Researcher: The target is bacterial elongation factor P, with this sequence: MYETSDFKKGLKLMVDGQPYVIVDFQHVKPGKGNQFSRTKMRSLLTGQNLERTFKSGEKFEVPNVENVEMTFLYKDDNGFNFMNQTNFEQLCMMDHEIGDAKNYLTENLVVVITLYNEKAVVVDVPNAVNLRVAQTDPGIKGDRVTGATKPATMETGLIVNVPLHINEGDVLRIDTESGDYVERVNQK

The starting minibinder is: MSVFEYRYGGPRIRVRLSPEHVAELRELFDKLNAIEREEGAESPEARLAFRLLVERNREFVEEQRRQ

The predicted pose of the binder on its target:
């Protein structure tokens, strides 16, 4: 059981039978009257924001939420398949559940999956990943046009604007927060 | 509220493998990690070891589902 004195940014708690994460809060101590907390939260199930006021000392259940490192194995008709690195349990997530994270999943990538009641609700990927270029127009030999870019389709389907010297088969470091090209890497 | 729809009629849940299957996958995973340290994660050897791990994982999951 949590209470309002336990509040901190990132605390996960049950409100109205659903799991939320606290994104901000303020304890208020009036000169007279009961203390309370103005609390901004985000649903772990929908991502929607909720703002509520709770009386100080109000109690909250701890959600059955767990963060687990998993290795991405493969995608098939059922979805994206992951394996727990410690107990080897497998989990499958569909496209709409995984969201934009699908653009950064390559085989053997380690991600953090948030589970609620043993169901995956969030996938967090590393800040940068290496992706191979699946398709782009040929590079221009001796390109000297500063700032010129072209679209490249990565192996995951992500479309990234890249410098003109990038070719099919190149491995690129991609920033997963922005989806932007960082650098070409020497990987095969 | 997020709605999870499974292709064949229910929420996807964790597949629980037998202790014997887990032990075999752990051995393959340990071998993969060792190869990655010695040859590099992008080496042909590491890629092969990973593919073998995935194939055994898929086989065990299918065996479990048939029971």
């Amino acid at each position: 059981m949590y209470e309002t004195s336990d509040f901190k940014k990132g605390l996960k708690l049950m409100v109205d039978g659903q799991p939320y994460v606290i994104v901000d809060f303020q304890h208020v101590k009036p000169g007279k009257g009961n203390q309370f907390s103005r609390t901004k939260m985000r649903s772990l199930l929908t991502g929607q924001n909720l703002e509520r006021t709770f009386k100080s000392g109000e109690k909250f259940e701890v959600p059955n939420v767990e963060n687990v490192e998993m290795t991405f194995l493969y995608k098939d008709d059922n979805g994206f398949n992951f394996m727990n690195q410690t107990n080897f349990e497998q989990l499958c997530m569909m496209d709409h559940e995984i969201g934009d994270a699908k653009n950064y999943l390559t085989e053997n990538l380690v991600v953090v999956i948030t589970l609620y009641n043993e169901k995956a609700v969030v996938v967090d990927v590393p800040n940068a990943v290496n992706l191979r270029v699946a398709q782009t127009d040929p590079g221009i030999k001796g390109d000297r046009v500063t700032g010129a870019t072209k679209p490249a389709t990565m192996e995951t389907g992500l479309i990234v604007n890249v410098p003109l010297h990038i070719n099919e088969g190149d491995v690129l470091r991609i920033d997963t927060e922005s989806g932007d090209y960082v650098e070409r890497v020497n990987q095969k | 509220m997020s709605v999870f729809e499974y292709r064949y009629g229910g929420p996807r849940i964790r597949v629980r493998l037998s202790p014997e299957h887990v032990a075999e996958l752990r051995e393959l995973f340990d071998k993969l990690n060792a190869i990655e340290r010695e040859e590099g994660a992008e080496s042909p050897e590491a890629r092969l070891a990973f593919r073998l791990l995935v194939e055994r994982n898929r086989e065990f999951v299918e065996e479990q589902r048939r029971q």

Modeller: All the structures and outcomes we discuss are model predictions, untested by experiment.

Researcher: The first round gives the binder tyrosine in place of Ser2 and isoleucine in place of Phe50. What happens?

Modeller: The design ranks lower than the start. Phe50, in the binder's third helix, lies against the target's Leu73, Glu107 and Asn108, whereas the smaller isoleucine reaches only Glu107. Tyr2 just grazes target Asn87. The binder moves, and its Val15 loses a backbone hydrogen bond to target Gln90. Removing the ring may be costly, though the edits cannot be separated.

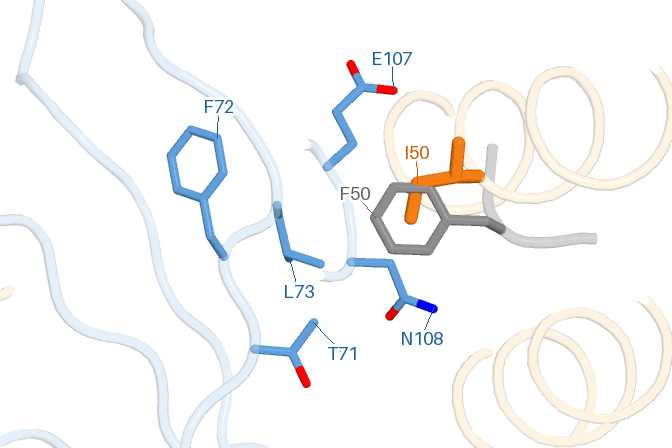
Isoleucine (orange) in place of binder Phe50 (gray), with target residues in blue, including Leu73, Glu107 and Asn108. Only one of the repeated predictions is pictured each time, with dashes for its possible hydrogen bonds; only those that persist from model to model count as bonds in the text.

Researcher: What about tyrosine in place of Phe4 and aspartate in place of Glu42?

Modeller: The ranking is about the same, so we keep the starting design. Position 4 is in the binder's first helix and position 42 in a loop, and neither touches the target consistently before or after these conservative edits.

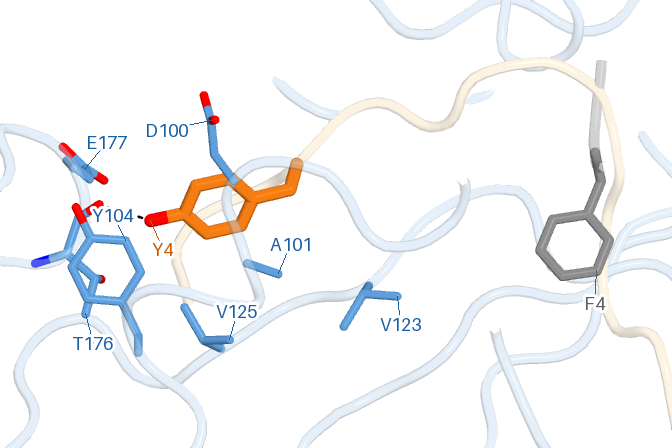
Tyrosine in place of Phe4, with the old binder overlaid on the new pose, and target Asp100, Ala101, Tyr104 and Val123.

Researcher: And histidine in place of both Arg14 and Arg26, with valine in place of Arg58?

Modeller: That is a predicted loss. In the binder's loop, position 14 gives up a salt bridge to target Glu89, and Val15 loses its backbone bond to target Gln90. In the second helix, His26 still meets target Phe88 but lacks arginine's hydrogen bond to the Thr86 backbone. Val58 stays against target Tyr74. Several polar links go at once, so none can take the blame alone.

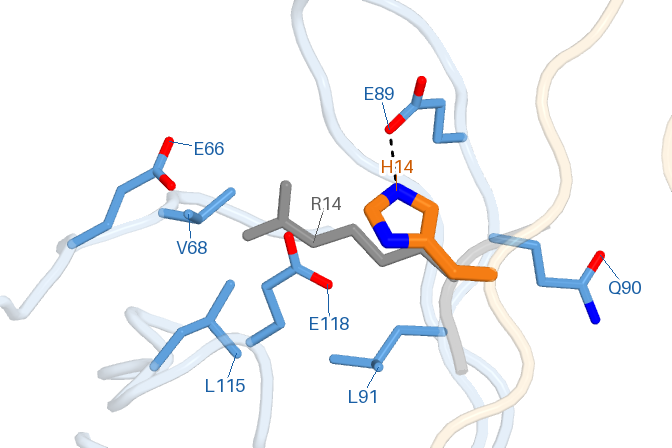
Histidine in place of Arg14, with target Glu89, Gln90 and Leu91.

Researcher: How does the binder fare with glutamate in place of Gly9 and glutamine in place of Arg14?

Modeller: The modelled interface improves, and this becomes the best design so far. Glu9 gives the first helix a contact with target His96 that glycine lacked. Gln14 only brushes target Glu89 and Gln90, so the arginine's salt bridge is evidently dispensable here. Either edit could account for the gain.

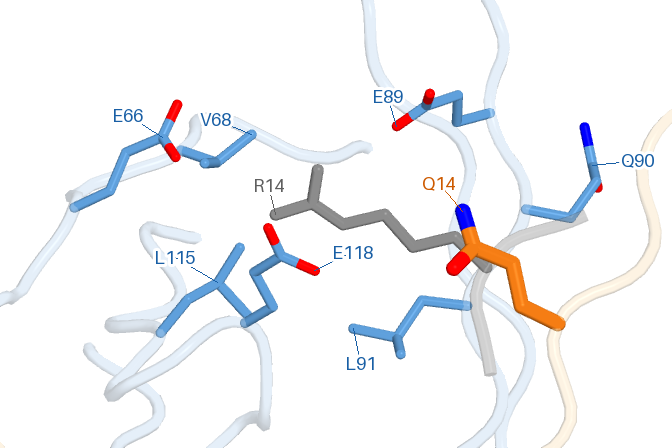
Glutamine in place of Arg14, with target Glu89, Gln90 and Leu91.

Researcher: From that design, what follows with lysine in place of Glu5 and serine in place of Phe50?

Modeller: The pair is predicted to impair binding. Reversing the charge at position 5 removes a salt bridge to target Arg42, and the lysine lies by Thr46 and Gly47 instead. Ser50 hydrogen-bonds to target Asn108 but cannot cover Leu73 as the ring did. The binder also resettles with its Glu62 near the like-charged target Asp76. Neither edit is kept.

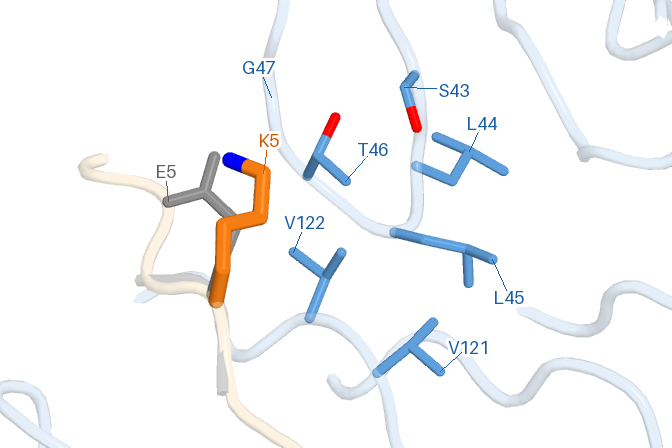
Lysine in place of Glu5, with target Leu45, Thr46 and Gly47.

Researcher: Suppose we have methionine in place of Phe29, alanine in place of Asn57 and lysine in place of Arg58?

Modeller: There is little predicted change, and the best design so far stands. Met29, in the second helix, keeps target Phe88 but lets go of Met83 and Gln85. Ala57 bonds to target Gln90 through its backbone, and Lys58 still rests on Tyr74. The binder's Leu17 and Leu53 pick up target Phe88 and Met83 respectively, perhaps offsetting the losses.

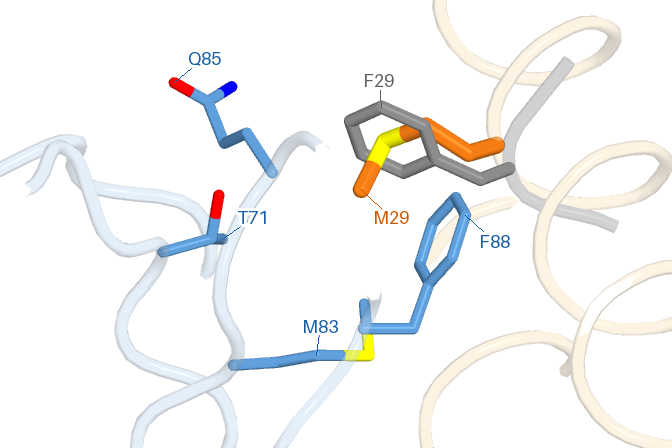
Methionine in place of Phe29, with target Met83, Gln85 and Phe88.

Researcher: What comes of glutamate in place of Phe4, glycine in place of Glu9 and histidine in place of Asn57?

Modeller: This ranks higher and is now the best design so far. Asn57, in the third helix, touched target Leu73 and bonded to Gln90. Histidine fits against Met83, Phe88 and Gln90 and hydrogen-bonds to the Phe88 backbone, and a polar ring plausibly suits that mix of greasy and polar groups. Meanwhile the binder repositions, shedding contacts near its start, including those Phe4 had acquired around target Tyr104 and Glu9's with His96. Histidine is an appealing explanation, but it is not isolated.

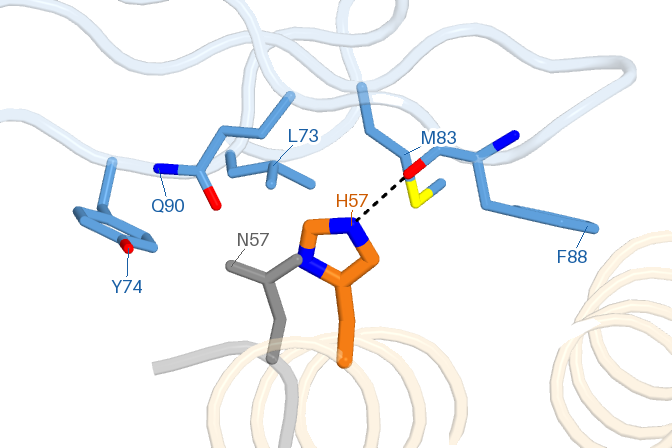
Histidine in place of Asn57, with target Leu73, Met83, Phe88 and Gln90.

Researcher: Now take threonine in place of Ile13 and alanine in place of Val61.

Modeller: By the model, that design is less likely to bind, so it is set aside. Both positions are peripheral: loop residue 13 skims target Cys92, and third-helix residue 61 skims Gln90, before and after. The binder's Val22 loses target Phe88, but other contacts form with Met83 and Leu73. The contacts offer no clear explanation.

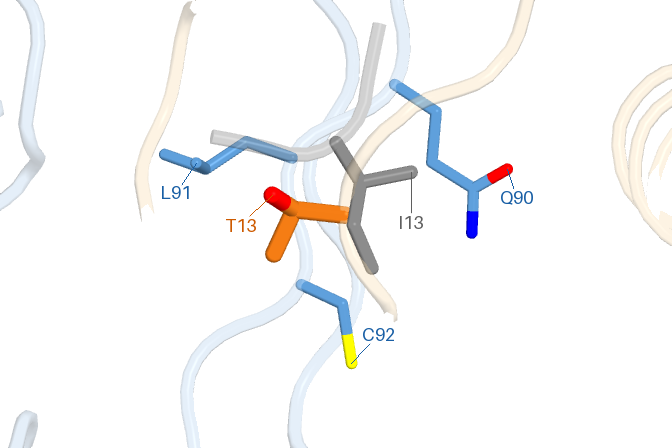
Threonine in place of Ile13, with target Gln90, Leu91 and Cys92.

Researcher: What about lysine in place of Arg26 and leucine in place of Phe29?

Modeller: Neither a gain nor a loss is predicted, and the edits are not adopted. Both new side chains still lean on target Phe88, although Lys26 lacks arginine's hydrogen bonds to the backbone of Gln85 and Thr86, and Leu29 no longer reaches Gln85. This suggests that covering the target's ring matters more than those extra links.

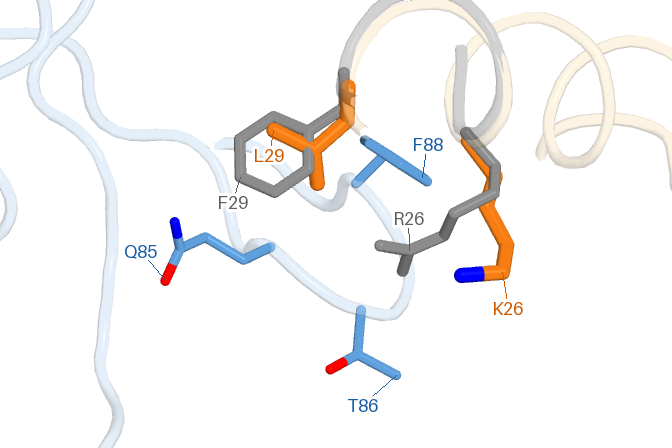
Lysine in place of Arg26 and leucine in place of Phe29, with target Gln85, Thr86 and Phe88.

Researcher: And asparagine in place of Tyr8, with lysine in place of Arg12?

Modeller: The ranking holds about level, leaving the best design so far unchanged. Asn8 abandons tyrosine's contacts with target Leu45, Tyr116 and Lys119, while loop residue 12 moves from Leu91 to Lys119. The binder's Met1 and Tyr6 take over at Leu45, so this end seems able to trade one contact for another.

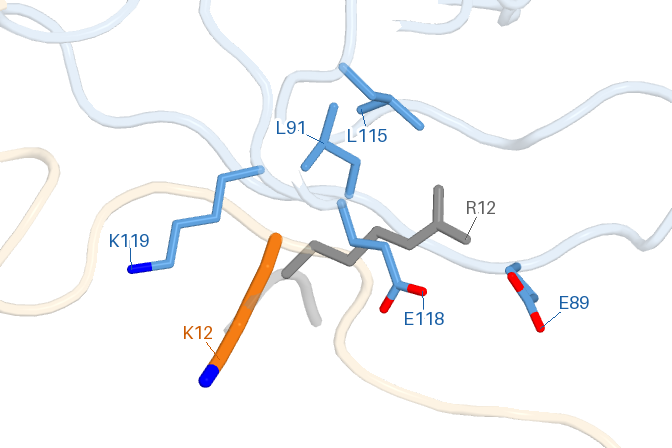
Lysine in place of Arg12, with target Leu91, Glu118 and Lys119.

Researcher: What happens with alanine in place of Arg7 and glycine in place of Phe29?

Modeller: The modelled interface deteriorates. Position 7 hardly meets the target either way, but Gly29 has no side chain to lay against target Gln85 and Phe88. Methionine and leucine kept the Phe88 contact and were tolerated, which points to a need for hydrophobic bulk here. Glycine may also destabilize the helix.

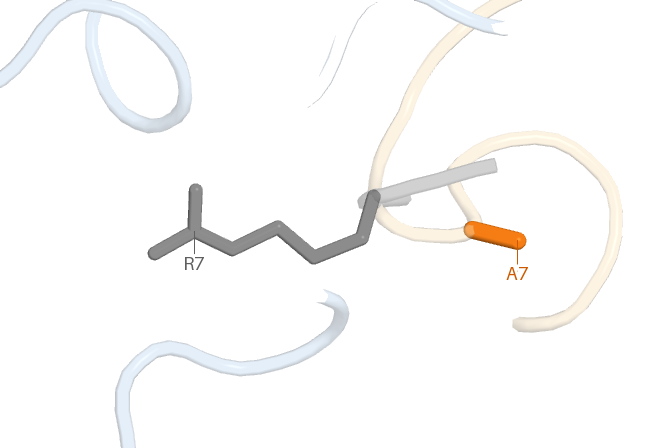
Alanine in place of Arg7, with the old binder overlaid on the new pose and no target residue near enough to show.

Researcher: Consider serine in place of Tyr6, valine in place of Phe50 and phenylalanine in place of Arg58.

Modeller: Together they give a large predicted loss. Val50 keeps target Glu107 and Asn108 but falls short of Thr71 and Leu73, which the ring covers in the best design so far. Phe58 retains target Tyr74, and Ser6 merely grazes Glu97. Uncovering Leu73 is a likely cause, though the other edits may contribute.

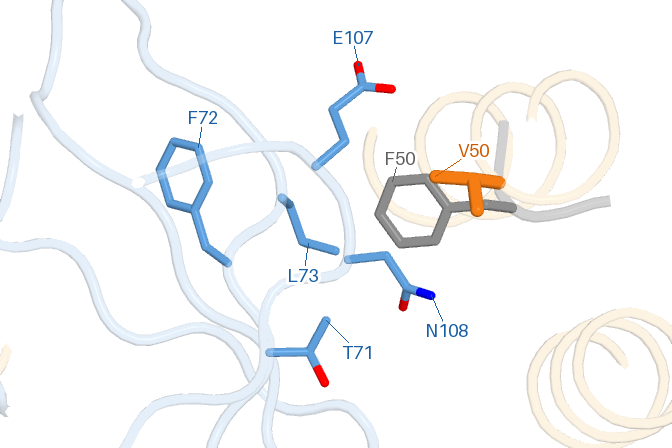
Valine in place of Phe50, with target Thr71, Leu73, Glu107 and Asn108.

Researcher: How about tyrosine in place of Arg7 and histidine in place of Arg51?

Modeller: Predicted binding is essentially unchanged, and neither edit carries forward. Position 7 stays at the fringe. In the third helix, His51 replaces a salt bridge to target Glu107 with a hydrogen bond, so a polar partner may be enough there.

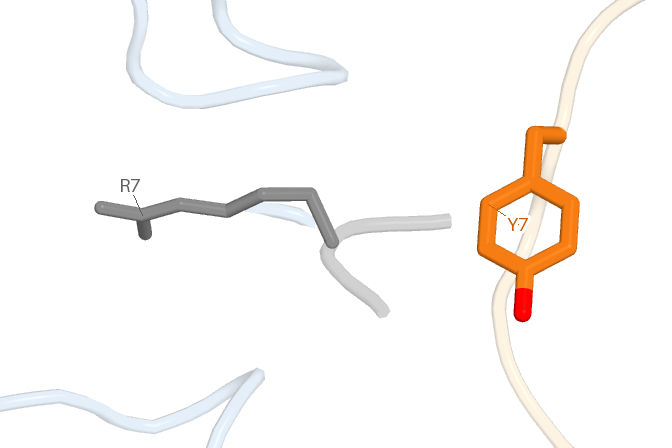
Tyrosine in place of Arg7, with the old binder overlaid on the new pose and no target residue within drawing range.

Researcher: What if threonine in place of Ile13 comes with isoleucine in place of Leu25?

Modeller: That is predicted to improve binding, making it the best design so far. Ile25, in the second helix, meets target Phe88 as leucine did, and Thr13 only brushes Gln90. The binder settles differently, however, bringing its loop onto the target: Gln14 meets Leu91, Val15 regains its backbone bond to Gln90, and Arg16 meets Glu89. That closer fit may explain the gain. Thr13 also appeared in a design that ranked lower, so it is no benefit in every setting.

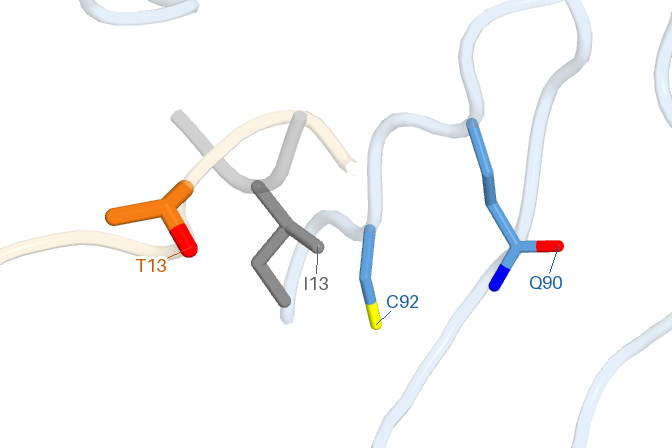
Threonine in place of Ile13, with target Gln90 and Cys92.

Researcher: Building on that, what about glutamine in place of Arg26, methionine in place of Phe50 and phenylalanine in place of Leu53?

Modeller: This ranks far lower. Met50 retains only target Asn108, and Gln26 keeps Phe88 but loses the bond to Thr86. Phe53, in the third helix, adds target Phe88 to its Met83 contact, yet the binder shifts and its Val22 slips off Phe88. Its Glu62 also approaches target Asp76. Flexible methionine seems a poor substitute for the flat ring, and Phe53 may crowd its neighbours.

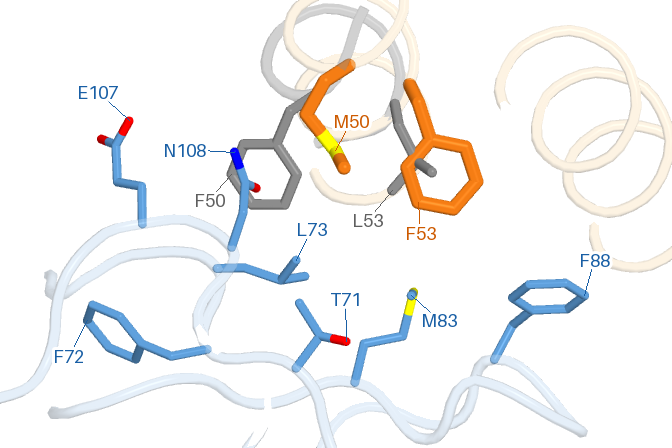
Methionine in place of Phe50 and phenylalanine in place of Leu53, with target Leu73, Met83, Phe88 and Asn108.

Researcher: And histidine in place of Arg12, valine in place of Ile25 and arginine in place of Phe50?

Modeller: The modelled interface deteriorates sharply. Arginine might seem a natural partner for target Glu107, but Arg50 touches only Asn108. Val25 still meets target Phe88, and His12 skims Cys92. As the binder moves, its Val22 and Leu53 lose target Phe88 and Met83 respectively, suggesting a wider loosening of the hydrophobic fit.

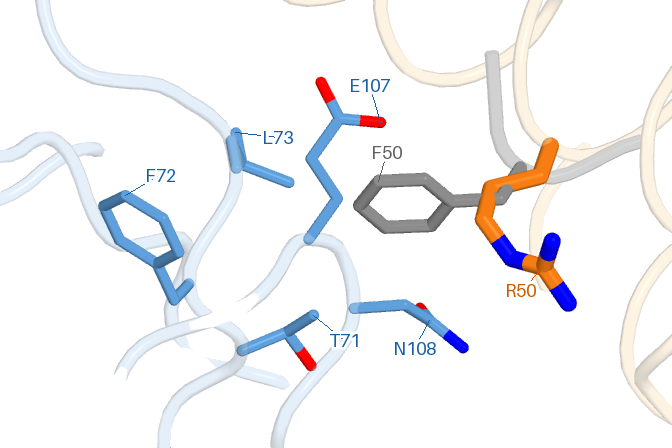
Arginine in place of Phe50, with target Thr71, Leu73, Glu107 and Asn108.

Researcher: What do leucine in place of Val15 and lysine in place of Phe50 do?

Modeller: They make binding less likely, by the model. Leu15 preserves the backbone bond to target Gln90 and adds contact with it. Lys50, like arginine, reaches only Asn108. The binder tilts into new contacts through Gln14, while its Val22 and Phe29 lose some of theirs. A positive charge apparently cannot replace the ring's coverage.

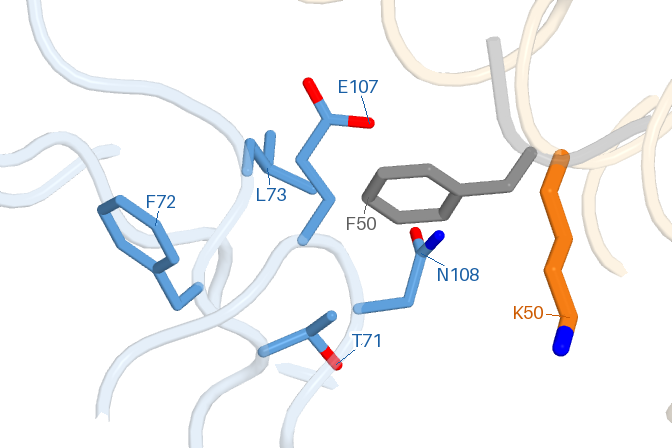
Lysine in place of Phe50, with target Thr71, Leu73, Glu107 and Asn108.

Researcher: And valine in place of Arg12, with tyrosine in place of Val15?

Modeller: The result is a predicted loss. Tyr15 lies against target Gln90 but lacks the backbone bond, and the binder's Gln14 loses target Leu91, which Val12 only grazes. The bulky ring may disturb the loop's alignment.

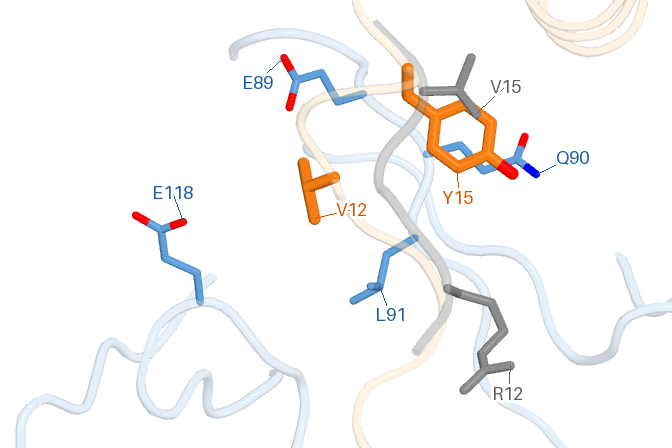
Valine in place of Arg12 and tyrosine in place of Val15, with the old binder overlaid on the new pose, and target Glu89, Gln90 and Leu91.

Researcher: Which design is best overall?

Modeller: The one from round fourteen, which ranks far higher than the start and has a confidently predicted interface. It carries Glu4, Thr13, Gln14, Ile25 and His57, with position 9 back to glycine: MSVEEYRYGGPRTQVRLSPEHVAEIRELFDKLNAIEREEGAESPEARLAFRLLVERHREFVEEQRRQ

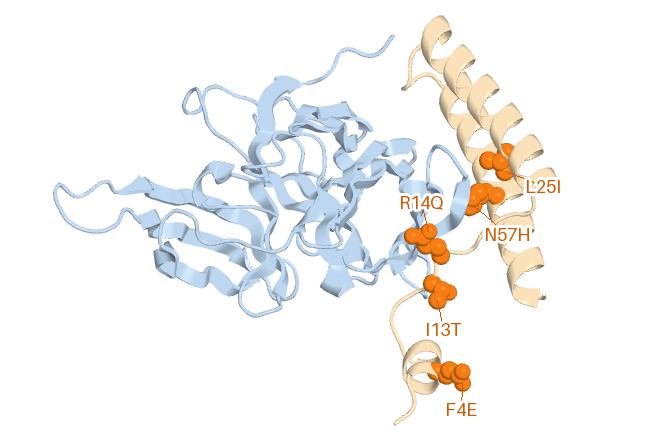
The final complex, with the target pale blue, the binder pale orange and side chains that differ from the start as orange spheres.

Researcher: So what does this target want from a binder?

Modeller: The predictions favor hydrophobic cover for the target's Leu73, Tyr74, Met83 and Phe88. Phenylalanine at binder position 50 has the strongest support: every replacement lost Leu73 and ranked lower, although each came with other edits. The binder's Val22, Ile25, Arg26 and Phe29 gather around Phe88, with leucine or methionine tolerated at 29 and lysine at 26. Leu53, Val54 and Arg58 extend the cover, and His57 adds a ring that can also hydrogen-bond.

Around that core, the model favors polar links: binder Val15 to the Gln90 backbone, Arg16 to Glu89, Glu36 to Asn108, and Arg47 and Arg51 to Glu107. Contacts from the binder's first helix appear more interchangeable. The predictions argue against small, flexible or charged side chains at 50, glycine at 29, tyrosine at 15, and poses that bring the binder's Glu62 close to the target's Asp76.